The target was a SnoaL-like domain-containing protein from Actinomycetes.

Target sequence: MDEKSVTELVGRYIAIWNESDDRARRALLDDVFTPGATYVDPNTAAEGAPAIDRYIAAAQRNFGGMSFTFGEVLTHHDAVHFAWQVGPAGGAPVVGGFDVAWLDGGRIARLYGFFTGC

Starting nanobody, numbered sequentially along the chain: DVQLVESGGGLVQPGGSLRLSCVASGFQFGMYLMGWVRQAPGKGLEWVSDIRVNGNANYADSVKGRFAISRDNAKNTLYLQMNRLKPEDTAVYYCARHSEPFSGPLSRGNLIAGQGTQVTVSS

Structure prediction before any mutation:
Amino acid sequence: MDEKSVTELVGRYIAIWNESDDRARRALLDDVFTPGATYVDPNTAAEGAPAIDRYIAAAQRNFGGMSFTFGEVLTHHDAVHFAWQVGPAGGAPVVGGFDVAWLDGGRIARLYGFFTGC
Amino acid sequence: DVQLVESGGGLVQPGGSLRLSCVASGFQFGMYLMGWVRQAPGKGLEWVSDIRVNGNANYADSVKGRFAISRDNAKNTLYLQMNRLKPEDTAVYYCARHSEPFSGPLSRGNLIAGQGTQVTVSS
């Protein structure tokens, strides 16, 4: 994928975290992830769309009402790196991190999330 | 190192109010559920309230409607507004952090606590 298409995919991935409606969030997730995708961060190792969706829904107990944004996207071949932040809309971020992902057919097949300081 | 420094305790009459503060340092404040636990004389540790980074809060039944927890993530500070205080609220109040980031509610086996601040409710 070219850099613009990867950036758009990252934008759709971030939109999953900003979507509180269960049906809309799952639809975004199915568009962004491959069916057998894996998601790993310090709190979970999830496999498949239903498990990833359950994790994101549960995480909204901590982050619901806040806004996720992303920063610089770096990509080569099927590898993607992007920074992200979360905080009150229009306010200072309270948590930040970066993700590394591997793509398959224009979707995320594997994603590894890391927390960093803001 | 993790530091939790409580303040705002004191002597107050029944029906009075106090506001506790806790200044946190040594960790990413926004990554953790924060809360208050208390220990009355001769009793074990009792959970009072906790609050997630987004402001989602929970309370023990004994304080619900009288106490209000809040946090200022920009200032790394946790608060407890205590209204309509009763003699049974007399305790050392501890600021607490969950031991793991973005984890579930506080419990005795999963918290890190400060040194505490004394609250005494007496006529």
């Amino acid at each position: 994928m070219d850099e613009k298409s990867v950036t758009e995919l990252v934008g759709r991935y971030i939109a999953i975290w900003n979507e509180s409606d269960d049906r809309a969030r799952r639809a975004l997730l199915d568009d962004v992830f491959t069916p057998g995708a894996t998601y790993v961060d310090p709190n979970t190792a999830a496999e498949g769309a239903p498990a990833i969706d359950r994790y994101i829904a549960a995480a909204q107990r901590n982050f619901g009402g806040m806004s996720f944004t992303f920063g610089e996207v770096l990509t080569h071949h099927d590898a993607v790196h992007f920074a992200w932040q979360v905080g009150p809309a229009g306010g200072a971020p309270v948590v930040g991190g970066f993700d590394v992902a591997w793509l398959d057919g224009g979707r995320i097949a594997r994603l590894y999330g890391f927390f960093t300081g803001c | 190192d993790v530091q939790l420094v409580e303040s705002g305790g004191g002597l107050v009459q029944p029906g009075g109010s106090l506001r506790l503060s806790c200044v946190a340092s040594g960790f990413q404040f926004g990554m953790y559920l924060m809360g208050w636990v208390r220990q009355a004389p001769g009793k074990g540790l009792e959970w009072v309230s906790d609050i997630r980074v987004n402001g989602n809060a929970n309370y023990a039944d004994s304080v619900k409607g009288r106490f209000a927890i809040s946090r200022d993530n920009a200032k790394n500070t946790l608060y407890l507004q205590m209204n309509r205080l009763k003699p049974e609220d007399t305790a050392v109040y501890y600021c607490a952090r969950h031991s793991e980031p973005f984890s579930g509610p506080l419990s005795r086996g999963n918290l890190i606590a400060g040194q505490g601040t004394q609250v005494t409710v007496s006529s």

All structures and binding outcomes described here were predicted by computer, and none was measured.

## Trial 1: G30A

G30A was predicted to boost binding and became the running best. The starting nanobody could not be placed reliably on the target, whereas Ala30 rested against target Val94 and hydrogen-bonded through its backbone to target Asn62. The added methyl group may both supply a hydrophobic contact and restrain a loop that glycine left flexible.

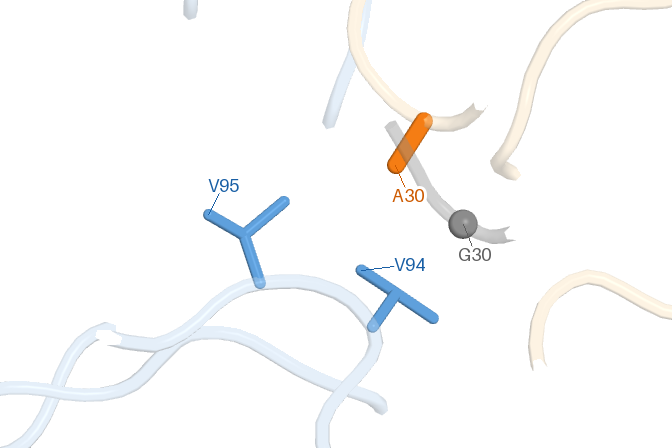
G30A beside target Val94 and Val95, with the old side chain gray, the new one orange and target residues blue. In every panel, a dashed line is a polar contact in that particular model; the discussion ignores those that don't recur across predictions.

## Trial 2: N54D+P101H

With N54D+P101H, predicted affinity fell sharply. In the running best, Asn54 hydrogen-bonded to the backbone of target Gly64, and Pro101 lay against target Asn43. The variant had no dependable binding mode. Aspartate lacks asparagine's side-chain hydrogen-bond donor, a possible cause, though histidine may also have contributed.

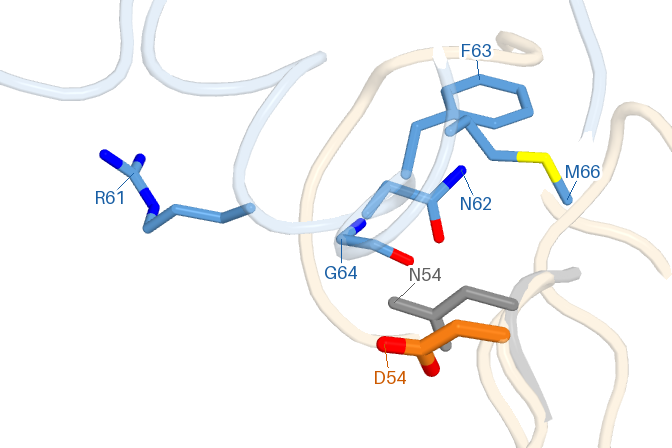
N54D with target Arg61 through Gly64 and Met66.

## Trial 3: V53I+N54D

V53I+N54D gave a far poorer predicted binder, with no reliable placement. Binder Val53 had nestled among target Asn62, Phe63 and Val94, where the larger isoleucine may not fit. Alternatively, N54D, shared with the previous trial, may have disrupted the bond to target Gly64.

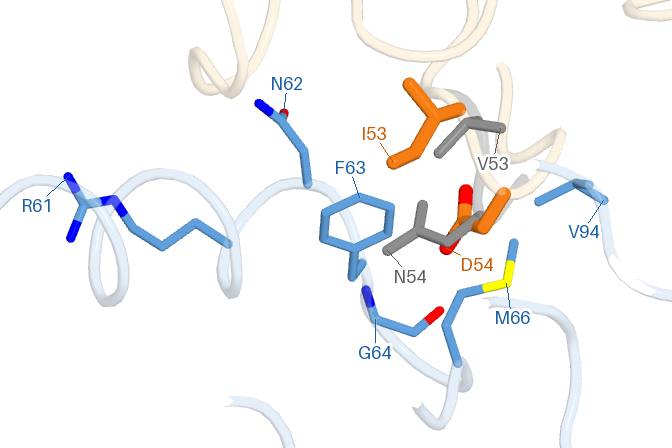
V53I+N54D with target Arg61 through Gly64, Met66 and Val94.

## Trial 4: R52W+N54Y

The R52W+N54Y variant was predicted to bind much more weakly. Binder Arg52 had only grazed target Arg61 and Asn62, while Asn54 reached the neighboring target backbone. Two bulky aromatic groups could have crowded this polar stretch, but the variant's position was too uncertain to tell.

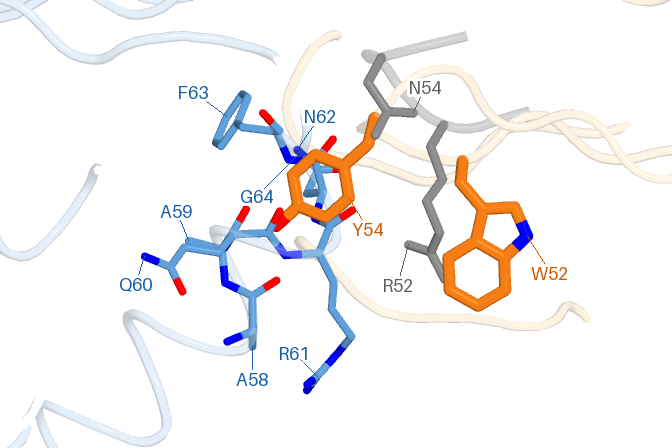
R52W+N54Y superimposed on the earlier design's pose, beside target Ala58 through Gly64.

## Trial 5: Q28F+F102S

Q28F+F102S was predicted to diminish binding greatly, and no convincing complex emerged. Binder Gln28 had contacted target Phe115, while binder Phe102 had covered Tyr55, Ala58, Ala59, Asn62 and Phe63 on a helical part of the target. Small, polar serine probably could not replace that broad packing, although the two edits were not separated.

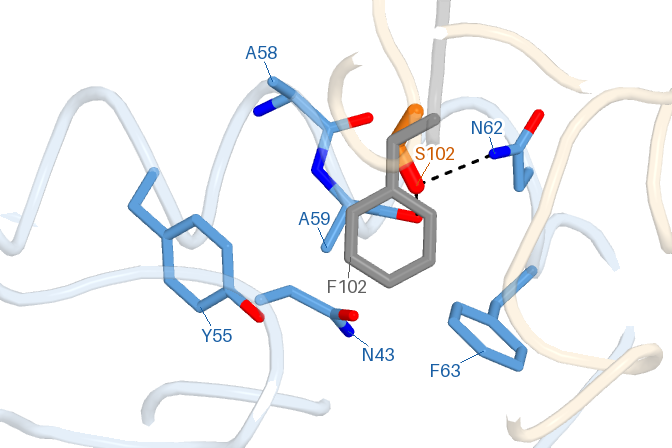
F102S with target Asn43, Tyr55, Ala58, Ala59, Asn62 and Phe63.

## Trial 6: V53A+E100K

With V53A+E100K, predicted affinity rose sharply, and both edits joined G30A in the running best. Of valine's three packing partners on the target, Ala53 kept only Phe63. However, binder Asn54 gained a hydrogen bond to the backbone of target Arg61, plus packing and a backbone-to-backbone bond with target Asn62. A smaller side chain may have let the loop settle closer. Neither Glu100 nor Lys100 touched the target consistently, but the charge reversal could still have contributed.

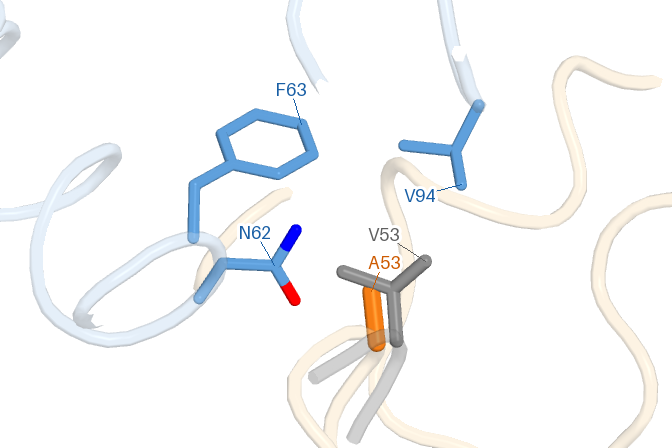
V53A beside target Asn62, Phe63 and Val94.

## Trial 7: Q28S+N54S

The Q28S+N54S variant was expected to be a much weaker binder, and its placement was unresolved. Binder Asn54 had been hydrogen-bonding to the backbones of target Arg61, Asn62 and Gly64. Serine may be too short to sustain that network, or to reach target Phe115 as binder Gln28 had.

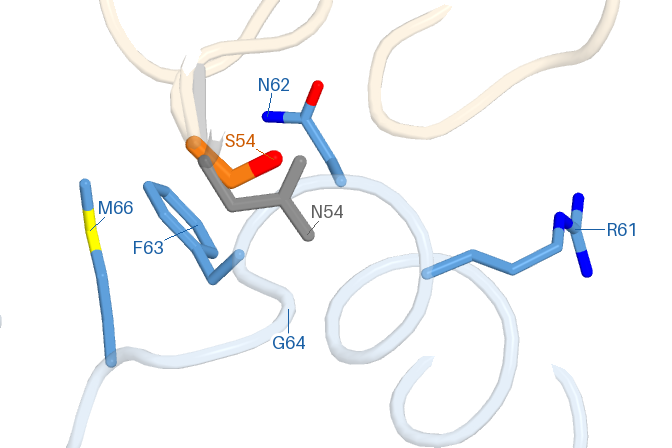
N54S with target Arg61 through Gly64 and Met66.

## Trial 8: F27R+F102S

F27R+F102S produced a far poorer predicted binder that lacked a well-defined interface. Binder Phe27 had only brushed target Cys118, whereas Phe102 had packed broadly on the target's helical surface. Removing the latter ring seemed the likelier cause, though Arg27 might also have disturbed its own loop.

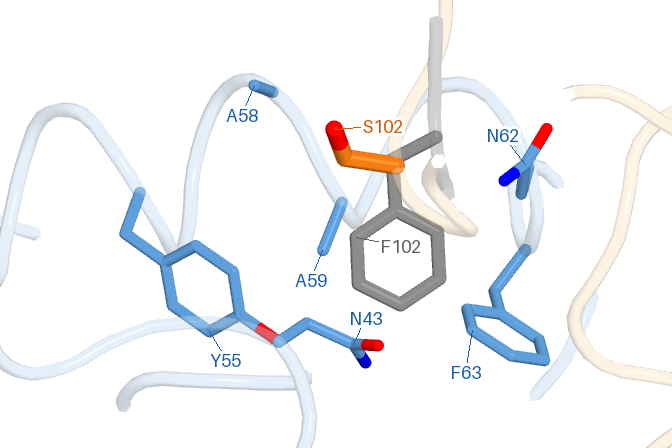
F102S beside target Asn43, Tyr55, Ala58, Ala59, Asn62 and Phe63.

## Trial 9: P101L

P101L was predicted to bind far more weakly. Binder Leu101 lay against target Asn43 just as proline had, so the contacts did not explain the loss.

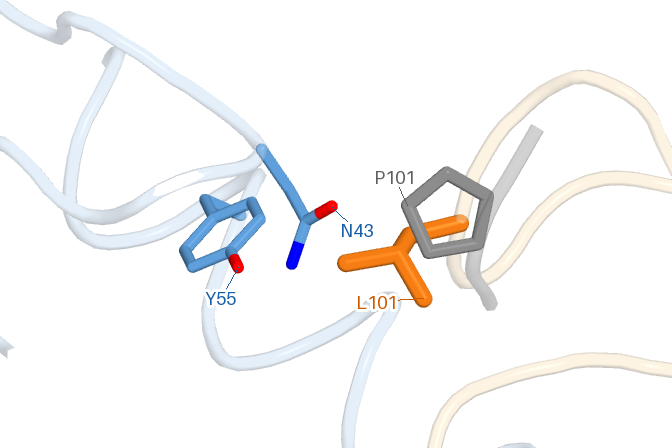
P101L with target Asn43 and Tyr55.

## Trial 10: Q28F+A53F

Predicted affinity fell steeply with Q28F+A53F, leaving no trustworthy model of the complex. Binder Gln28 and Ala53 had touched target Phe115 and Phe63, respectively. A ring at position 53 may have pushed the loop away, consistent with the earlier gain when alanine was introduced, but Q28F could share responsibility.

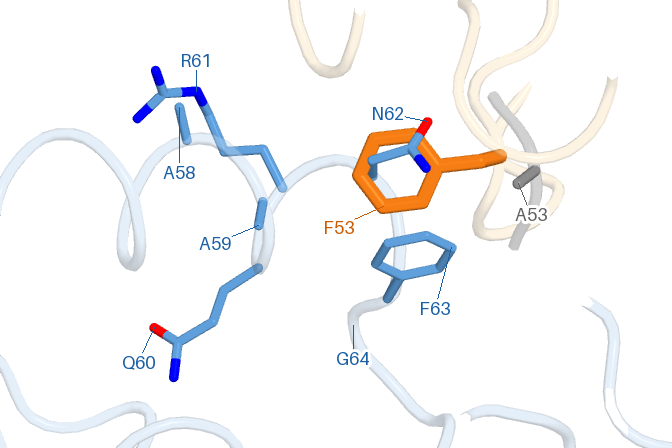
A53F superimposed on the earlier design's pose, beside target Ala58 through Gly64.

## Trial 11: F27Y+Y32Q

F27Y+Y32Q was predicted to diminish binding markedly. Binder Phe27 and Tyr32 had made only glancing contacts with target Cys118 and Asn62, respectively, yet the variant could not be positioned reliably. Such light contacts did not account for the result; either residue might instead help shape the binding loop.

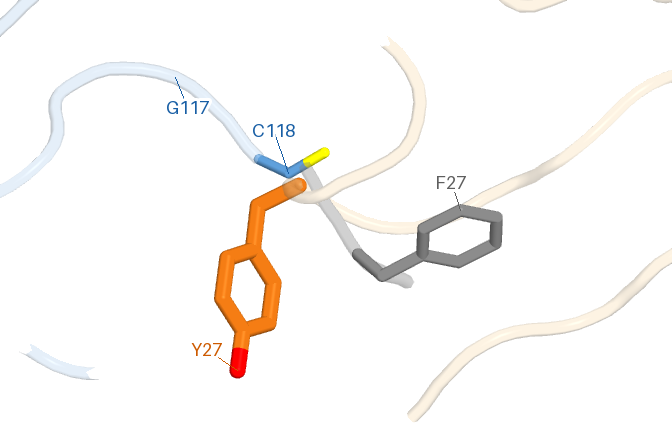
F27Y overlaid on the earlier design's pose, with target Gly117 and Cys118.

## Trial 12: R52T

R52T yielded a much poorer predicted binder with no clear binding mode. This single edit showed that binder Arg52 mattered despite its marginal contact with target Arg61 and Asn62. The contacts left the reason open, although arginine may support the surrounding loop.

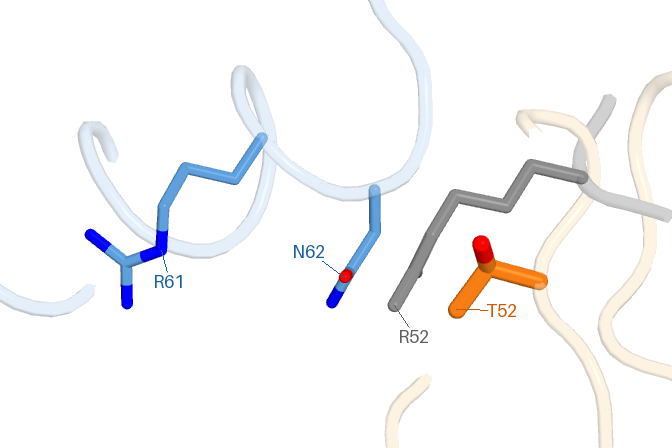
R52T beside target Arg61 and Asn62.

## Trial 13: A30F+R52D

The A30F+R52D variant was expected to be a far weaker binder, and its orientation was uncertain. Phenylalanine may be too large for the space where binder Ala30 met target Val94. Aspartate offered a charge complementary to target Arg61, but any such benefit was outweighed, perhaps by the loss of binder Arg52 itself.

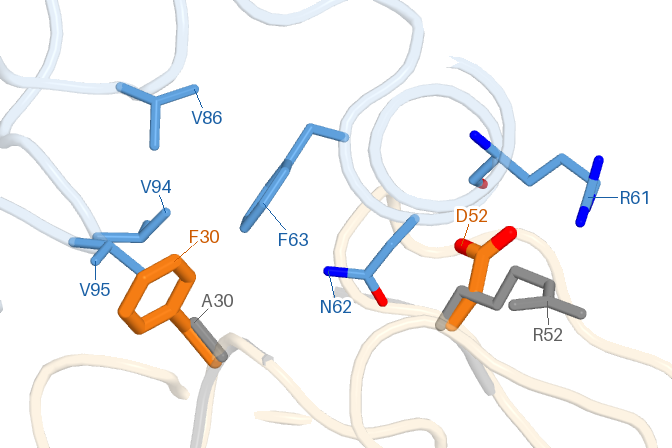
A30F+R52D overlaid on the earlier design's pose, with target Arg61 through Phe63, Val86, Val94 and Val95.

## Trial 14: N54W

With N54W, predicted affinity fell substantially, and no credible interface remained. Binder Asn54 had combined hydrogen bonds to the target backbone with packing on target Asn62 and Phe63. Tryptophan's large indole probably could not reproduce the geometry of that compact amide.

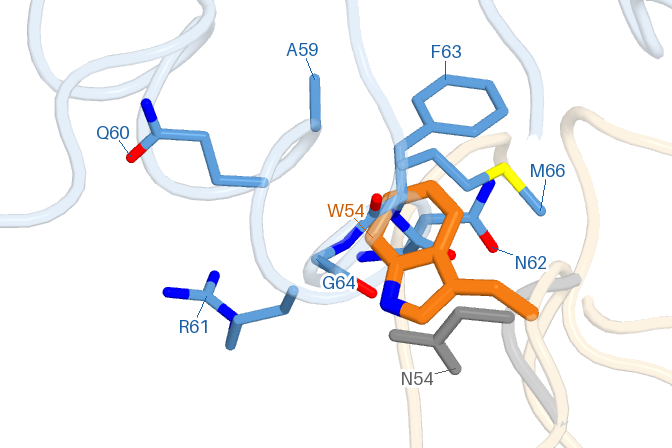
N54W superimposed on the earlier design's pose, beside target Ala59 through Gly64 and Met66.

## Trial 15: R52K+F102V

R52K+F102V was predicted to bind much more weakly and could not be placed with confidence. Lysine preserved the charge of binder Arg52 but lacked its flat guanidinium group. Valine remained hydrophobic but had less surface than binder Phe102 to span target Tyr55 through Phe63. Either change in shape could explain the loss.

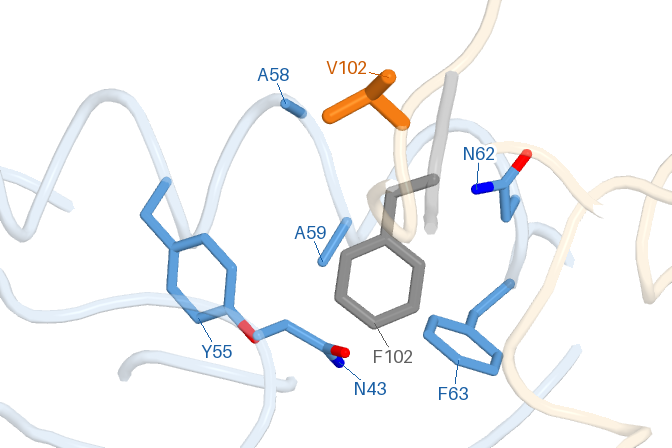
F102V with target Asn43, Tyr55, Ala58, Ala59, Asn62 and Phe63.

## Trial 16: Q28I+P101M

Q28I+P101M was predicted to bind more tightly, and both edits entered the running best. Where binder Gln28 had touched only target Phe115, Ile28 also reached target Val95 and Gly117. Binder Met101 kept proline's contact with target Asn43 and added Phe115, while binder Arg52 now packed against target Asn62. The new nonpolar side chains probably covered the hydrophobic patch on the target's strands more fully, although neither could be credited alone.

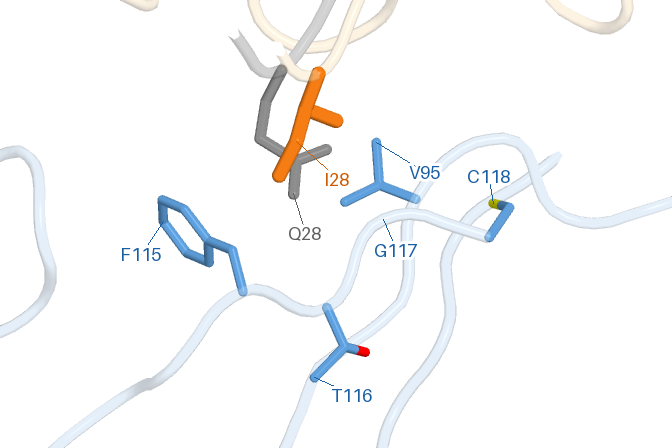
Q28I beside target Val95 and Phe115 through Cys118.

## Trial 17: R52K+M101P

R52K+M101P gave a far poorer predicted binder, without a dependable placement. Restoring proline removed the methionine that had linked target Asn43 and Phe115. Binder Arg52 had packed against target Arg61 and Asn62 despite the like charge of Arg61. Because earlier designs accommodated Pro101, lysine was a plausible cause, but its effect was not isolated.

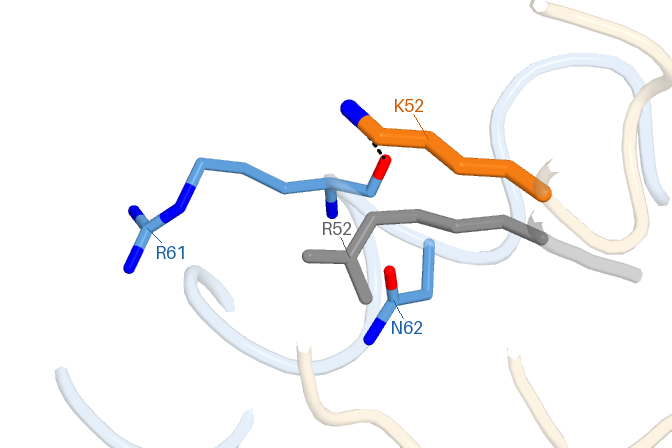
R52K with target Arg61 and Asn62.

## The best design and what the predictions favored

The design from trial 16, carrying Q28I+G30A+V53A+E100K+P101M, was the best overall. It was expected to be a far stronger binder than the start, and its interface was modelled with confidence.

Final sequence: DVQLVESGGGLVQPGGSLRLSCVASGFIFAMYLMGWVRQAPGKGLEWVSDIRANGNANYADSVKGRFAISRDNAKNTLYLQMNRLKPEDTAVYYCARHSKMFSGPLSRGNLIAGQGTQVTVSS

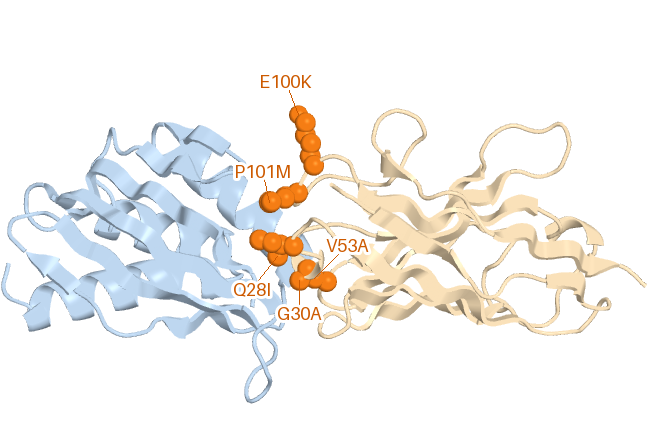
The final complex, with the target pale blue, the binder pale orange and side chains that differ from the start as orange spheres.

The predictions favored nonpolar coverage of two target surfaces. On the strands, binder Ile28, Met31 and Met101 gathered around target Phe115, while binder Ala30 and the polar Asn73 met target Val94. Aliphatic or methionine side chains suited this region, with a small alanine at position 30, although hydrophobicity was not sufficient, as P101L showed. On the helical surface, the ring of binder Phe102 spanned target Tyr55 through Phe63. Every variant that shrank it fared much worse, though each carried a second edit.

Along target Arg61 through Gly64, the predictions favored a close, hydrogen-bonded fit. This came with asparagine at binder position 54, arginine at 52 and a small residue at 53, where alanine's backbone bonded to target Asn62 in the final design. They argued against replacing binder Arg52 or Asn54 and, on the less direct evidence of paired edits, against bulk at positions 30 and 53, phenylalanine at 28, or changes to Phe27 and Tyr32.